# Side-chain choices in a minibinder against a bacterial nucleotidyltransferase

The target is a bacterial nucleotidyltransferase, or possibly one domain of it. Its binding site centres on a loop running into a helix, where hydrophobic side chains lie beside positively charged ones.

Target sequence: MRKQEALTLLANHQNTLKNFGVKSLMIFGSVARDEAHINSDVDLLVEFDRPVGLFTFVRLKRYLEEILERSVDLGTPDSLKLDLREPVFQEAIRAF

Starting binder, 64 residues: MFYLLPAEFADLERQLGPEDADLRDQLRALRALFPESGADSEAGYRLMEERATAIIDAIDRKNQ

Folding the sequences together gives this model.
Amino acid sequence: MRKQEALTLLANHQNTLKNFGVKSLMIFGSVARDEAHINSDVDLLVEFDRPVGLFTFVRLKRYLEEILERSVDLGTPDSLKLDLREPVFQEAIRAF
Amino acid sequence: MFYLLPAEFADLERQLGPEDADLRDQLRALRALFPESGADSEAGYRLMEERATAIIDAIDRKNQ
């Protein structure tokens, strides 16, 4: 999946994503570098504006997989190992 | 960090009928893991996510 295609799809569904409690959403990894293969997972970082439960997180991941038509690796900034945080944040691209 | 929200568990249990005994057992088993595990390891979160996904998939299929 091309970087700009992913950004456009995520921005177009921004209102629905905000209903899940999403404050911001960023792309990182191979899609952010435009190095993704046709079936590559899409690596996403999400920040929430409120506490969310496990089931809401799972439903959000499934919704993202539906709109991107790709498997999604969904995480939060807090879930990143400390040694991975700086490299990921340097390459990450905010969709909204 | 994911939270254990009692309201979400109650809502899902309310959607289950008498024929959903297996799903109800899975949901209750998952709820029991949260207080005990603390869910602070990557492996623990992946297991919780996998089990939650399976339950959500099954509920969505029955409601189609």

On the target, Pro51, Val52 and Gly53 form the loop. The helix opens with Leu54, Phe55, Thr56, Phe57 and Val58, then presents Arg59, Lys61 and Arg62. The binder meets this site with its N-terminal loop and three helices.

All structures and outcomes here come from computed predictions, with no affinity measured. Each step mutates the working design, meaning the best binder so far, and is compared with it. Below, residues belong to the binder unless marked as the target's.

## The target helix and the loop leading into it

Q: Does binding survive L12V/D57Q intact?

A: Yes, and it is predicted to improve. In helix 1, the smaller Val12 keeps leucine's contact with target Phe55. In helix 3, Gln57 only grazes target Arg62, with which aspartate forms a salt bridge. Met1 gains contact with target Phe57, and Glu8 adds a hydrogen bond to the backbone of target Phe55. These gains may outweigh the lost bridge, though neither mutation can be credited alone. Both enter the working design.

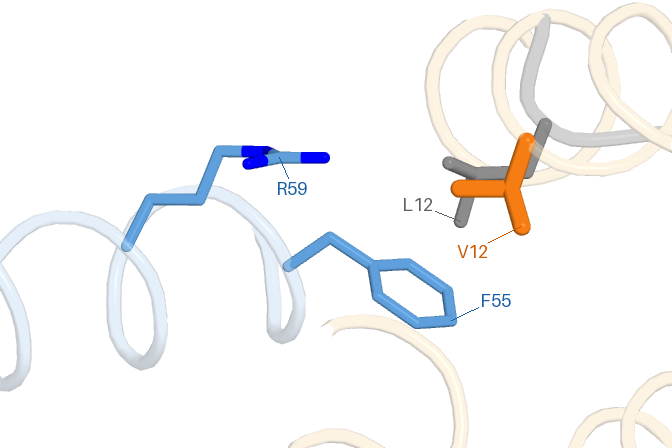
L12V beside target Phe55 and Arg59, with the old side chain gray, the new one orange and target residues blue. The close-ups each come from a single predicted structure, whose polar contacts are dashed; only those that persist from model to model count as bonds in the text.

Q: How does binding shift, if at all, with M1R/E8Y?

A: It shifts sharply downward in the prediction, and the variant has no reliable placement. In the working design, Met1 touches target Phe57, while Glu8 in helix 1 hydrogen-bonds to the target's Phe55 and Thr56 backbone and Thr56 side chain. A carboxylate suits the exposed amides at the start of a helix, and tyrosine probably cannot replace that cap.

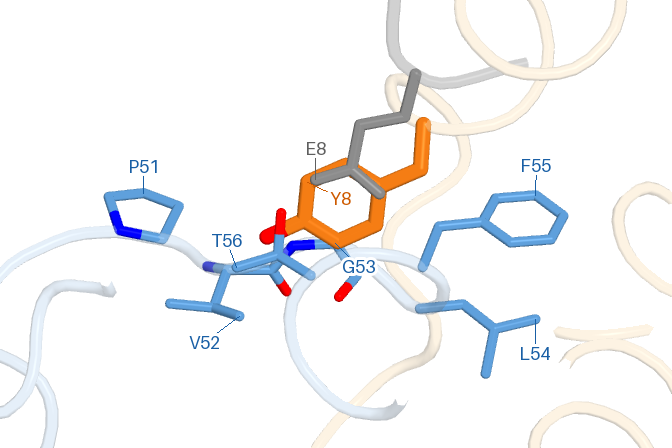
E8Y overlaid on the working design's pose, near target Gly53, Phe55 and Thr56.

Q: Does L5Y/E8F compromise binding relative to the working design?

A: Yes, predicted binding suffers severely, and no dependable complex emerges. Leu5, in the N-terminal loop, normally rests against target Val52 and Gly53. Tyrosine may crowd that spot, while the Phe8 ring cannot make glutamate's hydrogen bonds.

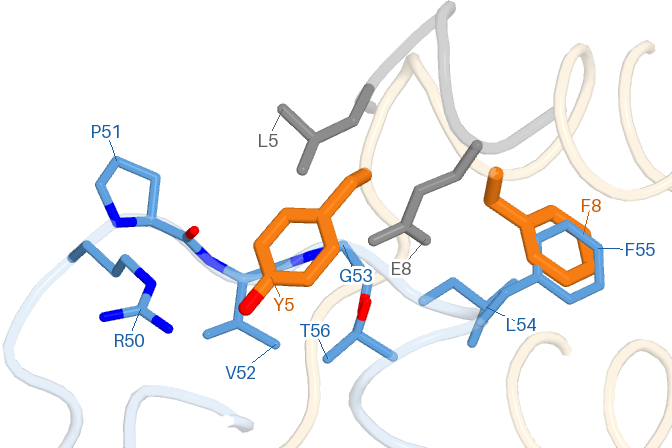
L5Y/E8F overlaid on the working design's pose, along target Arg50 through Thr56.

Q: Does binding rise after F2I/E8Y?

A: No, it is predicted to fall steeply. In the N-terminal loop, Ile2 keeps phenylalanine's contacts with target Leu54 and Phe57, though Met1 leaves the latter. Tyr8 touches only target Gly53 and makes none of glutamate's hydrogen bonds, which points to the lost cap as a likely cause.

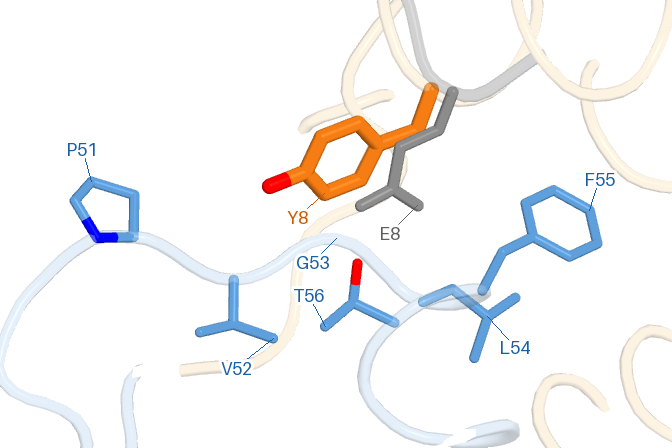
E8Y beside target Pro51 through Thr56.

Q: Does binding come through E8W/E42Y intact?

A: No, computed binding weakens greatly, leaving the binder's position uncertain. Glu42 in helix 3 only brushes target Lys81 beforehand, so the likelier cause is a bulky indole replacing the capping carboxylate at position 8.

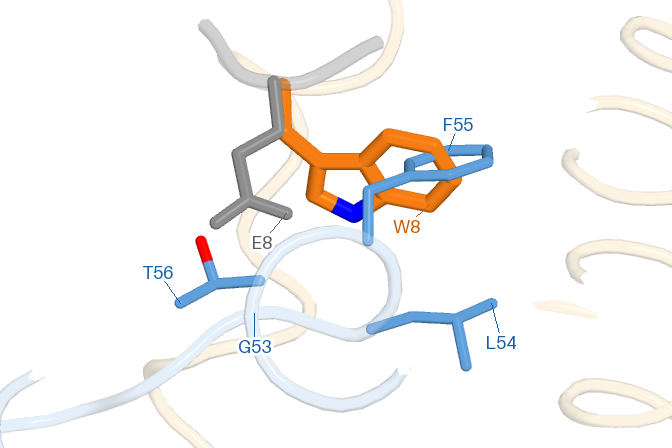
E8W overlaid on the working design's pose, near target Gly53 through Thr56.

## The hydrophobic patch and its basic edge

Q: Which way, if any, does binding shift with L27V/L30M?

A: Predicted binding hardly shifts. In helix 2, Leu27 touches target Phe55, and Leu30 touches target Leu54 and Phe55. The shorter Val27 loses steady contact, and Met30 only skims its partners. Ile55 now meets target Phe55, perhaps compensating, while Glu49 loses its salt bridge to target Lys61. Neither mutation is kept.

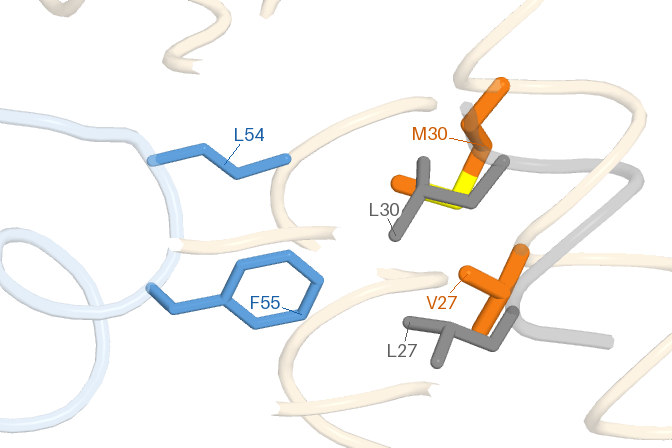
L27V/L30M beside target Leu54 and Phe55.

Q: Does L27I/D60N compromise binding?

A: Yes, it is expected to weaken. Asp60 in helix 3 forms salt bridges with target Arg59 and Arg62, which neutral Asn60 scarcely reaches. Ile27 loses target Phe55 as Ile55 gains it, and Met1 leaves target Phe57. The previous step tolerates a similar loss at position 27, so the missing charge is the stronger suspect.

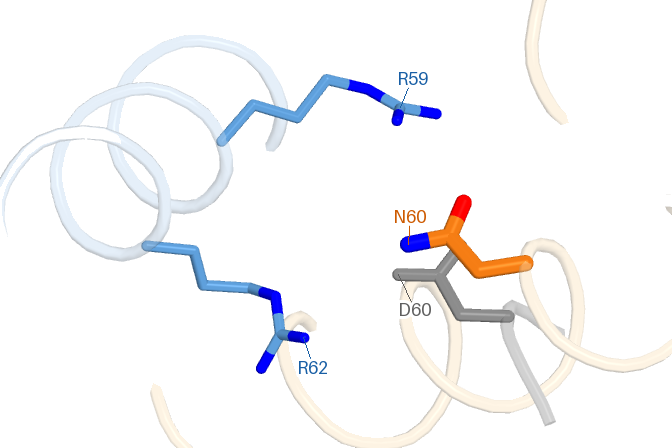
D60N beside target Arg59 and Arg62.

Q: Does binding increase with E8T/A52I?

A: No, it drops heavily in the prediction, with no trustworthy arrangement of the two chains. Threonine is polar, but uncharged and probably too short to reproduce the Glu8 cap. Ala52 in helix 3 sits against target Leu54 and Phe55, where a branched isoleucine may not fit.

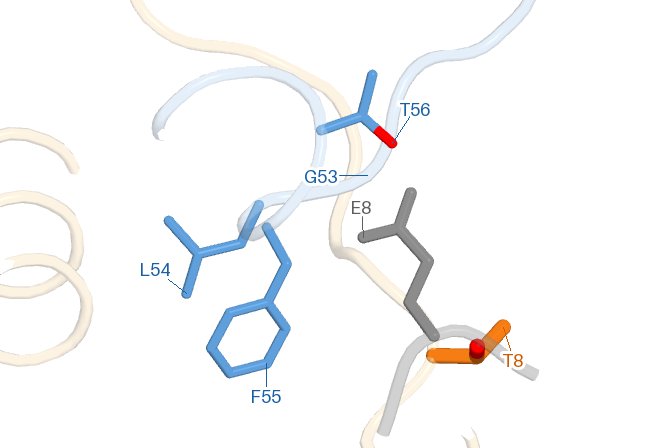
E8T overlaid on the working design's pose, near target Gly53 through Thr56.

Q: Does binding survive F2I/I56F intact?

A: No, modelled binding weakens. Ile2 retains target Leu54 and Phe57 and adds target Thr76. In helix 3, Phe56 keeps isoleucine's partners, target Phe55, Val58 and Arg59. Glu42 and Tyr45 gain peripheral contacts, but Leu30 loses target Phe55, Met1 loses target Phe57, and Asp60 loses its bridge to target Arg59. The larger ring may nudge the binder away from the central patch.

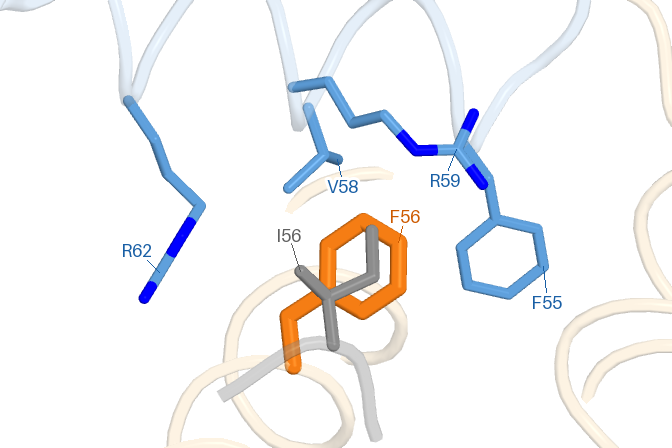
I56F among target Phe55, Val58, Arg59 and Arg62.

Q: How does binding respond, if at all, to M48F/E49R?

A: The predicted shift is downward. In helix 3, Phe48 grazes target Leu54 just as methionine does. Arg49 trades glutamate's salt bridge with target Lys61 for packing against target Leu54 and Phe57. Meanwhile, Met1 loses target Phe57, Phe2 loses target Leu54, and Tyr3 loses its backbone hydrogen bond with target Val52. The long arginine may be competing with the N-terminal loop for the same surface.

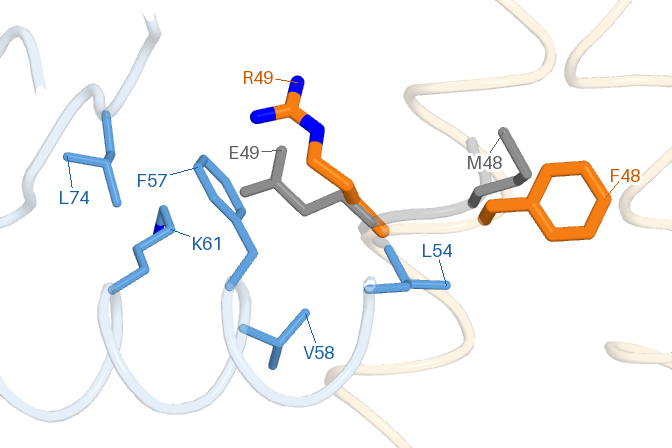
M48F/E49R near target Leu54, Phe57, Val58 and Lys61.

Q: Does F9V/A52L compromise binding relative to the working design?

A: Yes, by a large computed margin. Val9 in helix 1 still touches target Phe55, and Leu52 adds target Val58 to alanine's contacts. Phe2 gains neighbours too, but Tyr3 loses both target Pro51 and its backbone bond to target Val52, and Met1 leaves target Phe57. Extra bulk at position 52 plausibly changes how the binder sits, although the smaller side chain at position 9 may also contribute.

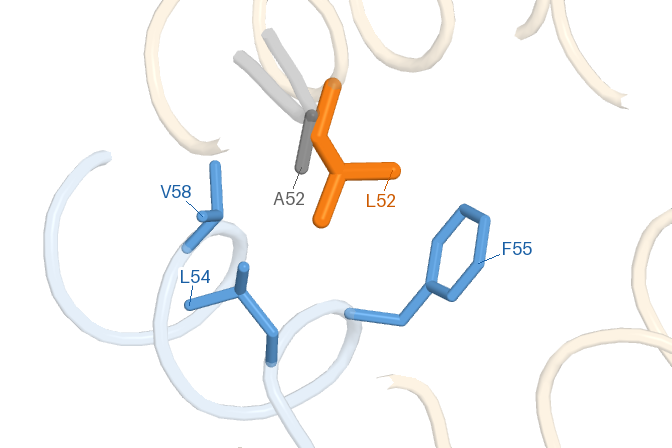
A52L against target Leu54, Phe55 and Val58.

## The helix tip and its flanks

Q: Does binding rise after F2Y/E8L?

A: No, predicted binding falls a long way, and the variant cannot be placed with confidence. Tyr2 adds a hydroxyl to a ring that normally lies against hydrophobic target Leu54 and Phe57. Leu8 is close to glutamate in size but has no polar group, suggesting that filling this space is not enough.

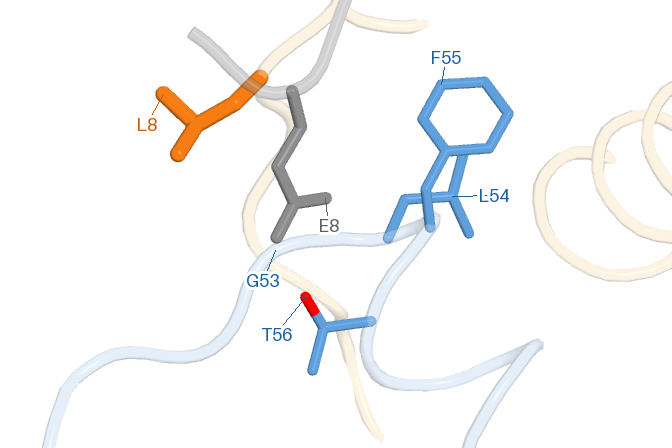
E8L overlaid on the working design's pose, near target Gly53 through Thr56.

Q: Is binding still intact after F34Y/Q57D?

A: No, it is predicted to weaken. Tyr34 in helix 2 keeps phenylalanine's contact with target Leu54, and Asp57 restores the salt bridge to target Arg62, while Met1 loses target Phe57. The hydroxyl may be unwelcome beside leucine, or glutamine may suit position 57 better, as the first step also allows. The contacts do not settle which.

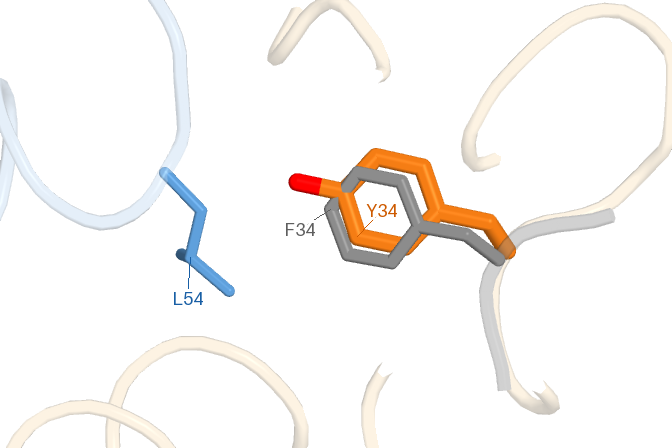
F34Y beside target Leu54.

Q: How does binding shift, if at all, with Y45R/I56L?

A: It shifts upward in the prediction. In helix 3, Arg45 lightly touches target Leu74, whereas tyrosine has no steady partner. Leu56 keeps target Phe55, Val58 and Arg59. The salt bridges from Glu49 to target Lys61 and from Asp60 to target Arg59 disappear. Leucine's shape may fit better, but the contacts do not explain the gain. Both mutations join the working design.

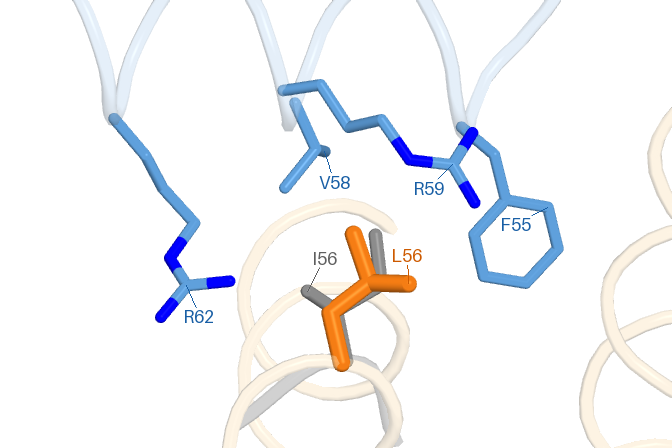
I56L among target Phe55, Val58, Arg59 and Arg62.

Q: Does E8I/E49R compromise binding?

A: Yes, the predicted loss is large, with no credible bound structure. In the working design, Glu8 now hydrogen-bonds to the target's Gly53 backbone as well as its earlier partners, and an isoleucine side chain can make none of these bonds. Arg49 replaces a glutamate resting on target Val58 and may also be repelled by target Lys61.

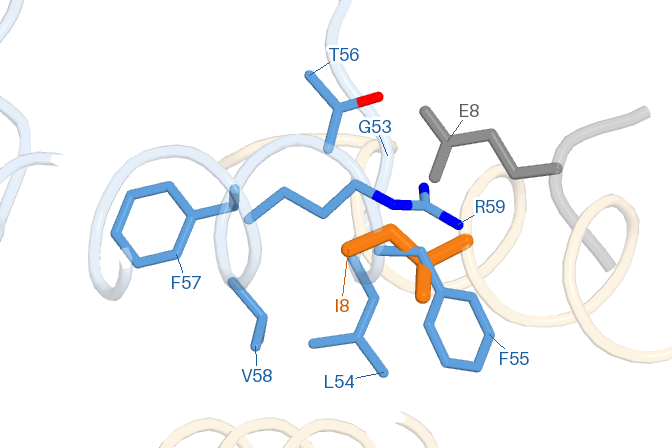
E8I overlaid on the working design's pose, along target Gly53 through Arg59.

Q: Does binding go up with M1V/L30Y?

A: No, computed binding drops sharply, and the binder's placement is unreliable. Before this step, Met1 touches target Ser79 and Leu30 lies against target Leu54 and Phe55. Since flexible methionine is tolerated at position 30 earlier, a rigid ring with a polar tip may be the difficulty.

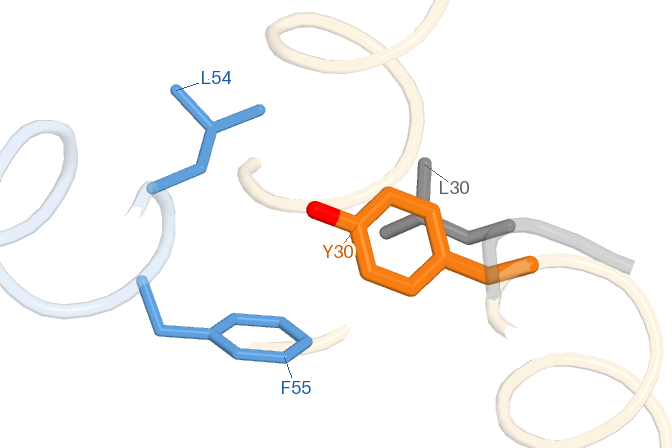
L30Y beside target Leu54 and Phe55.

## The binder's loops and the rim of the site

Q: Does binding survive M1V/F2I intact?

A: No, it is expected to weaken. Val1 exchanges methionine's contact with target Ser79 for a backbone hydrogen bond to target Asp78. Ile2 keeps target Leu54 and Phe57 and adds target Gly53, to which Glu8 loses its hydrogen bond. Every variant carrying F2I fares worse, hinting that the ring fits better, though that mutation is never tested alone.

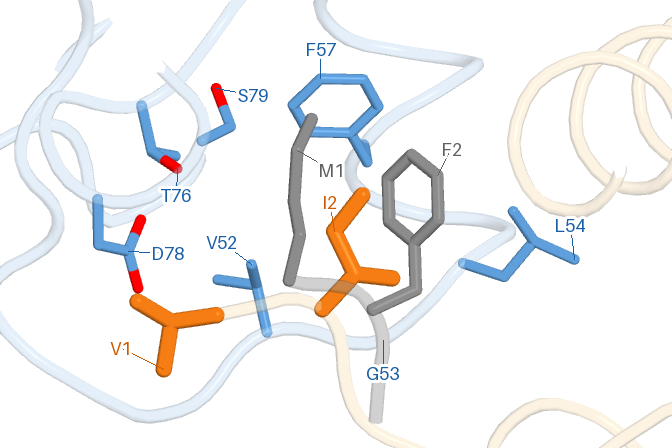
M1V/F2I near target Gly53, Leu54, Phe57, Asp78 and Ser79.

Q: What shift in binding, if any, follows E36A/S37E?

A: Essentially none is predicted. Both positions lie in the loop after helix 2 and make no lasting contact with the target before or after, so moving a negative charge between them probably matters little. The working design stays as it is.

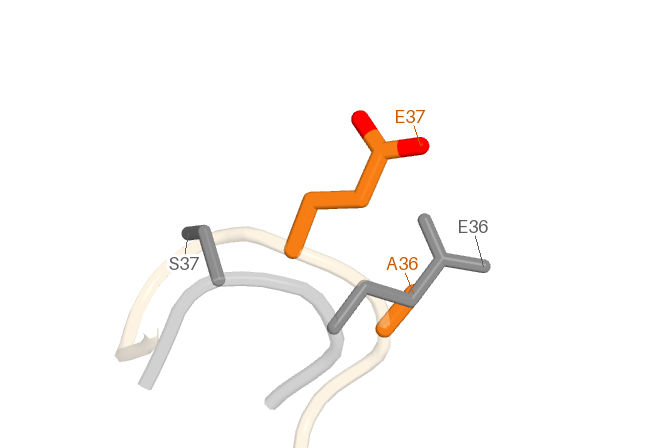
E36A/S37E, with no target residue near enough to draw.

Q: Does S37P/E49I compromise binding relative to the working design?

A: No, it is a predicted improvement. Pro37, like serine, has no steady target partner, but may stiffen its loop. Ile49 lies against target Phe57, whereas glutamate touches target Val58, and a hydrocarbon side chain plausibly suits that aromatic neighbour. Either mutation could be responsible. Leu5 loses target Val52 and Glu8 loses its bond to target Gly53, yet the variant comes out ahead and both mutations are kept.

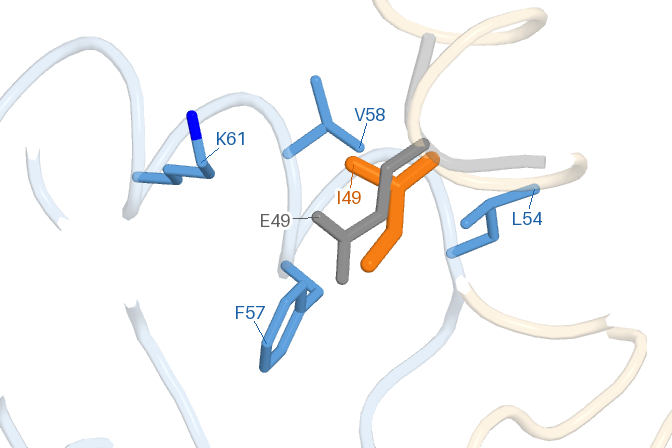
E49I near target Leu54, Phe57, Val58 and Lys61.

## The whole interface

The best design overall carries L12V/S37P/Y45R/E49I/I56L/D57Q. It is predicted to bind far better than the starting binder, and its interface is modelled with confidence.

Final sequence: MFYLLPAEFADVERQLGPEDADLRDQLRALRALFPEPGADSEAGRRLMIERATAILQAIDRKNQ

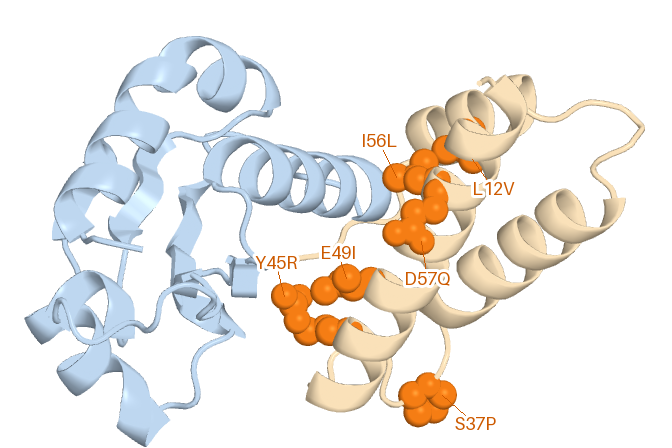
The final complex, with the target pale blue, the binder pale orange and side chains that differ from the start shown as orange spheres.

Above all, the predictions favor glutamate at position 8, where it hydrogen-bonds to the backbone of target Leu54, Phe55 and Thr56 and to that threonine's side chain. Every variant replacing it does far worse, whether the substitute is aromatic, aliphatic or small and polar. Each carries a second mutation, but the pattern is consistent.

Around that cap, they favor hydrophobic side chains. Phe9, Val12, Leu27, Leu30, Ala52 and Leu56 surround target Phe55. Phe2, Leu30, Phe34, Met48 and Ala52 cover target Leu54, while Phe2 and Ile49 meet target Phe57. At the edges, Tyr3 pairs with the backbone of target Val52, and an acidic residue at position 60 appears useful opposite target Arg62. Salt bridges from positions 49 and 57 seem dispensable.

With the caution that all the mutations come in pairs, the predictions favor keeping Phe2 and a small residue at position 52, and avoiding aromatic rings at positions 30 and 56, arginine at position 49 and any replacement of Glu8.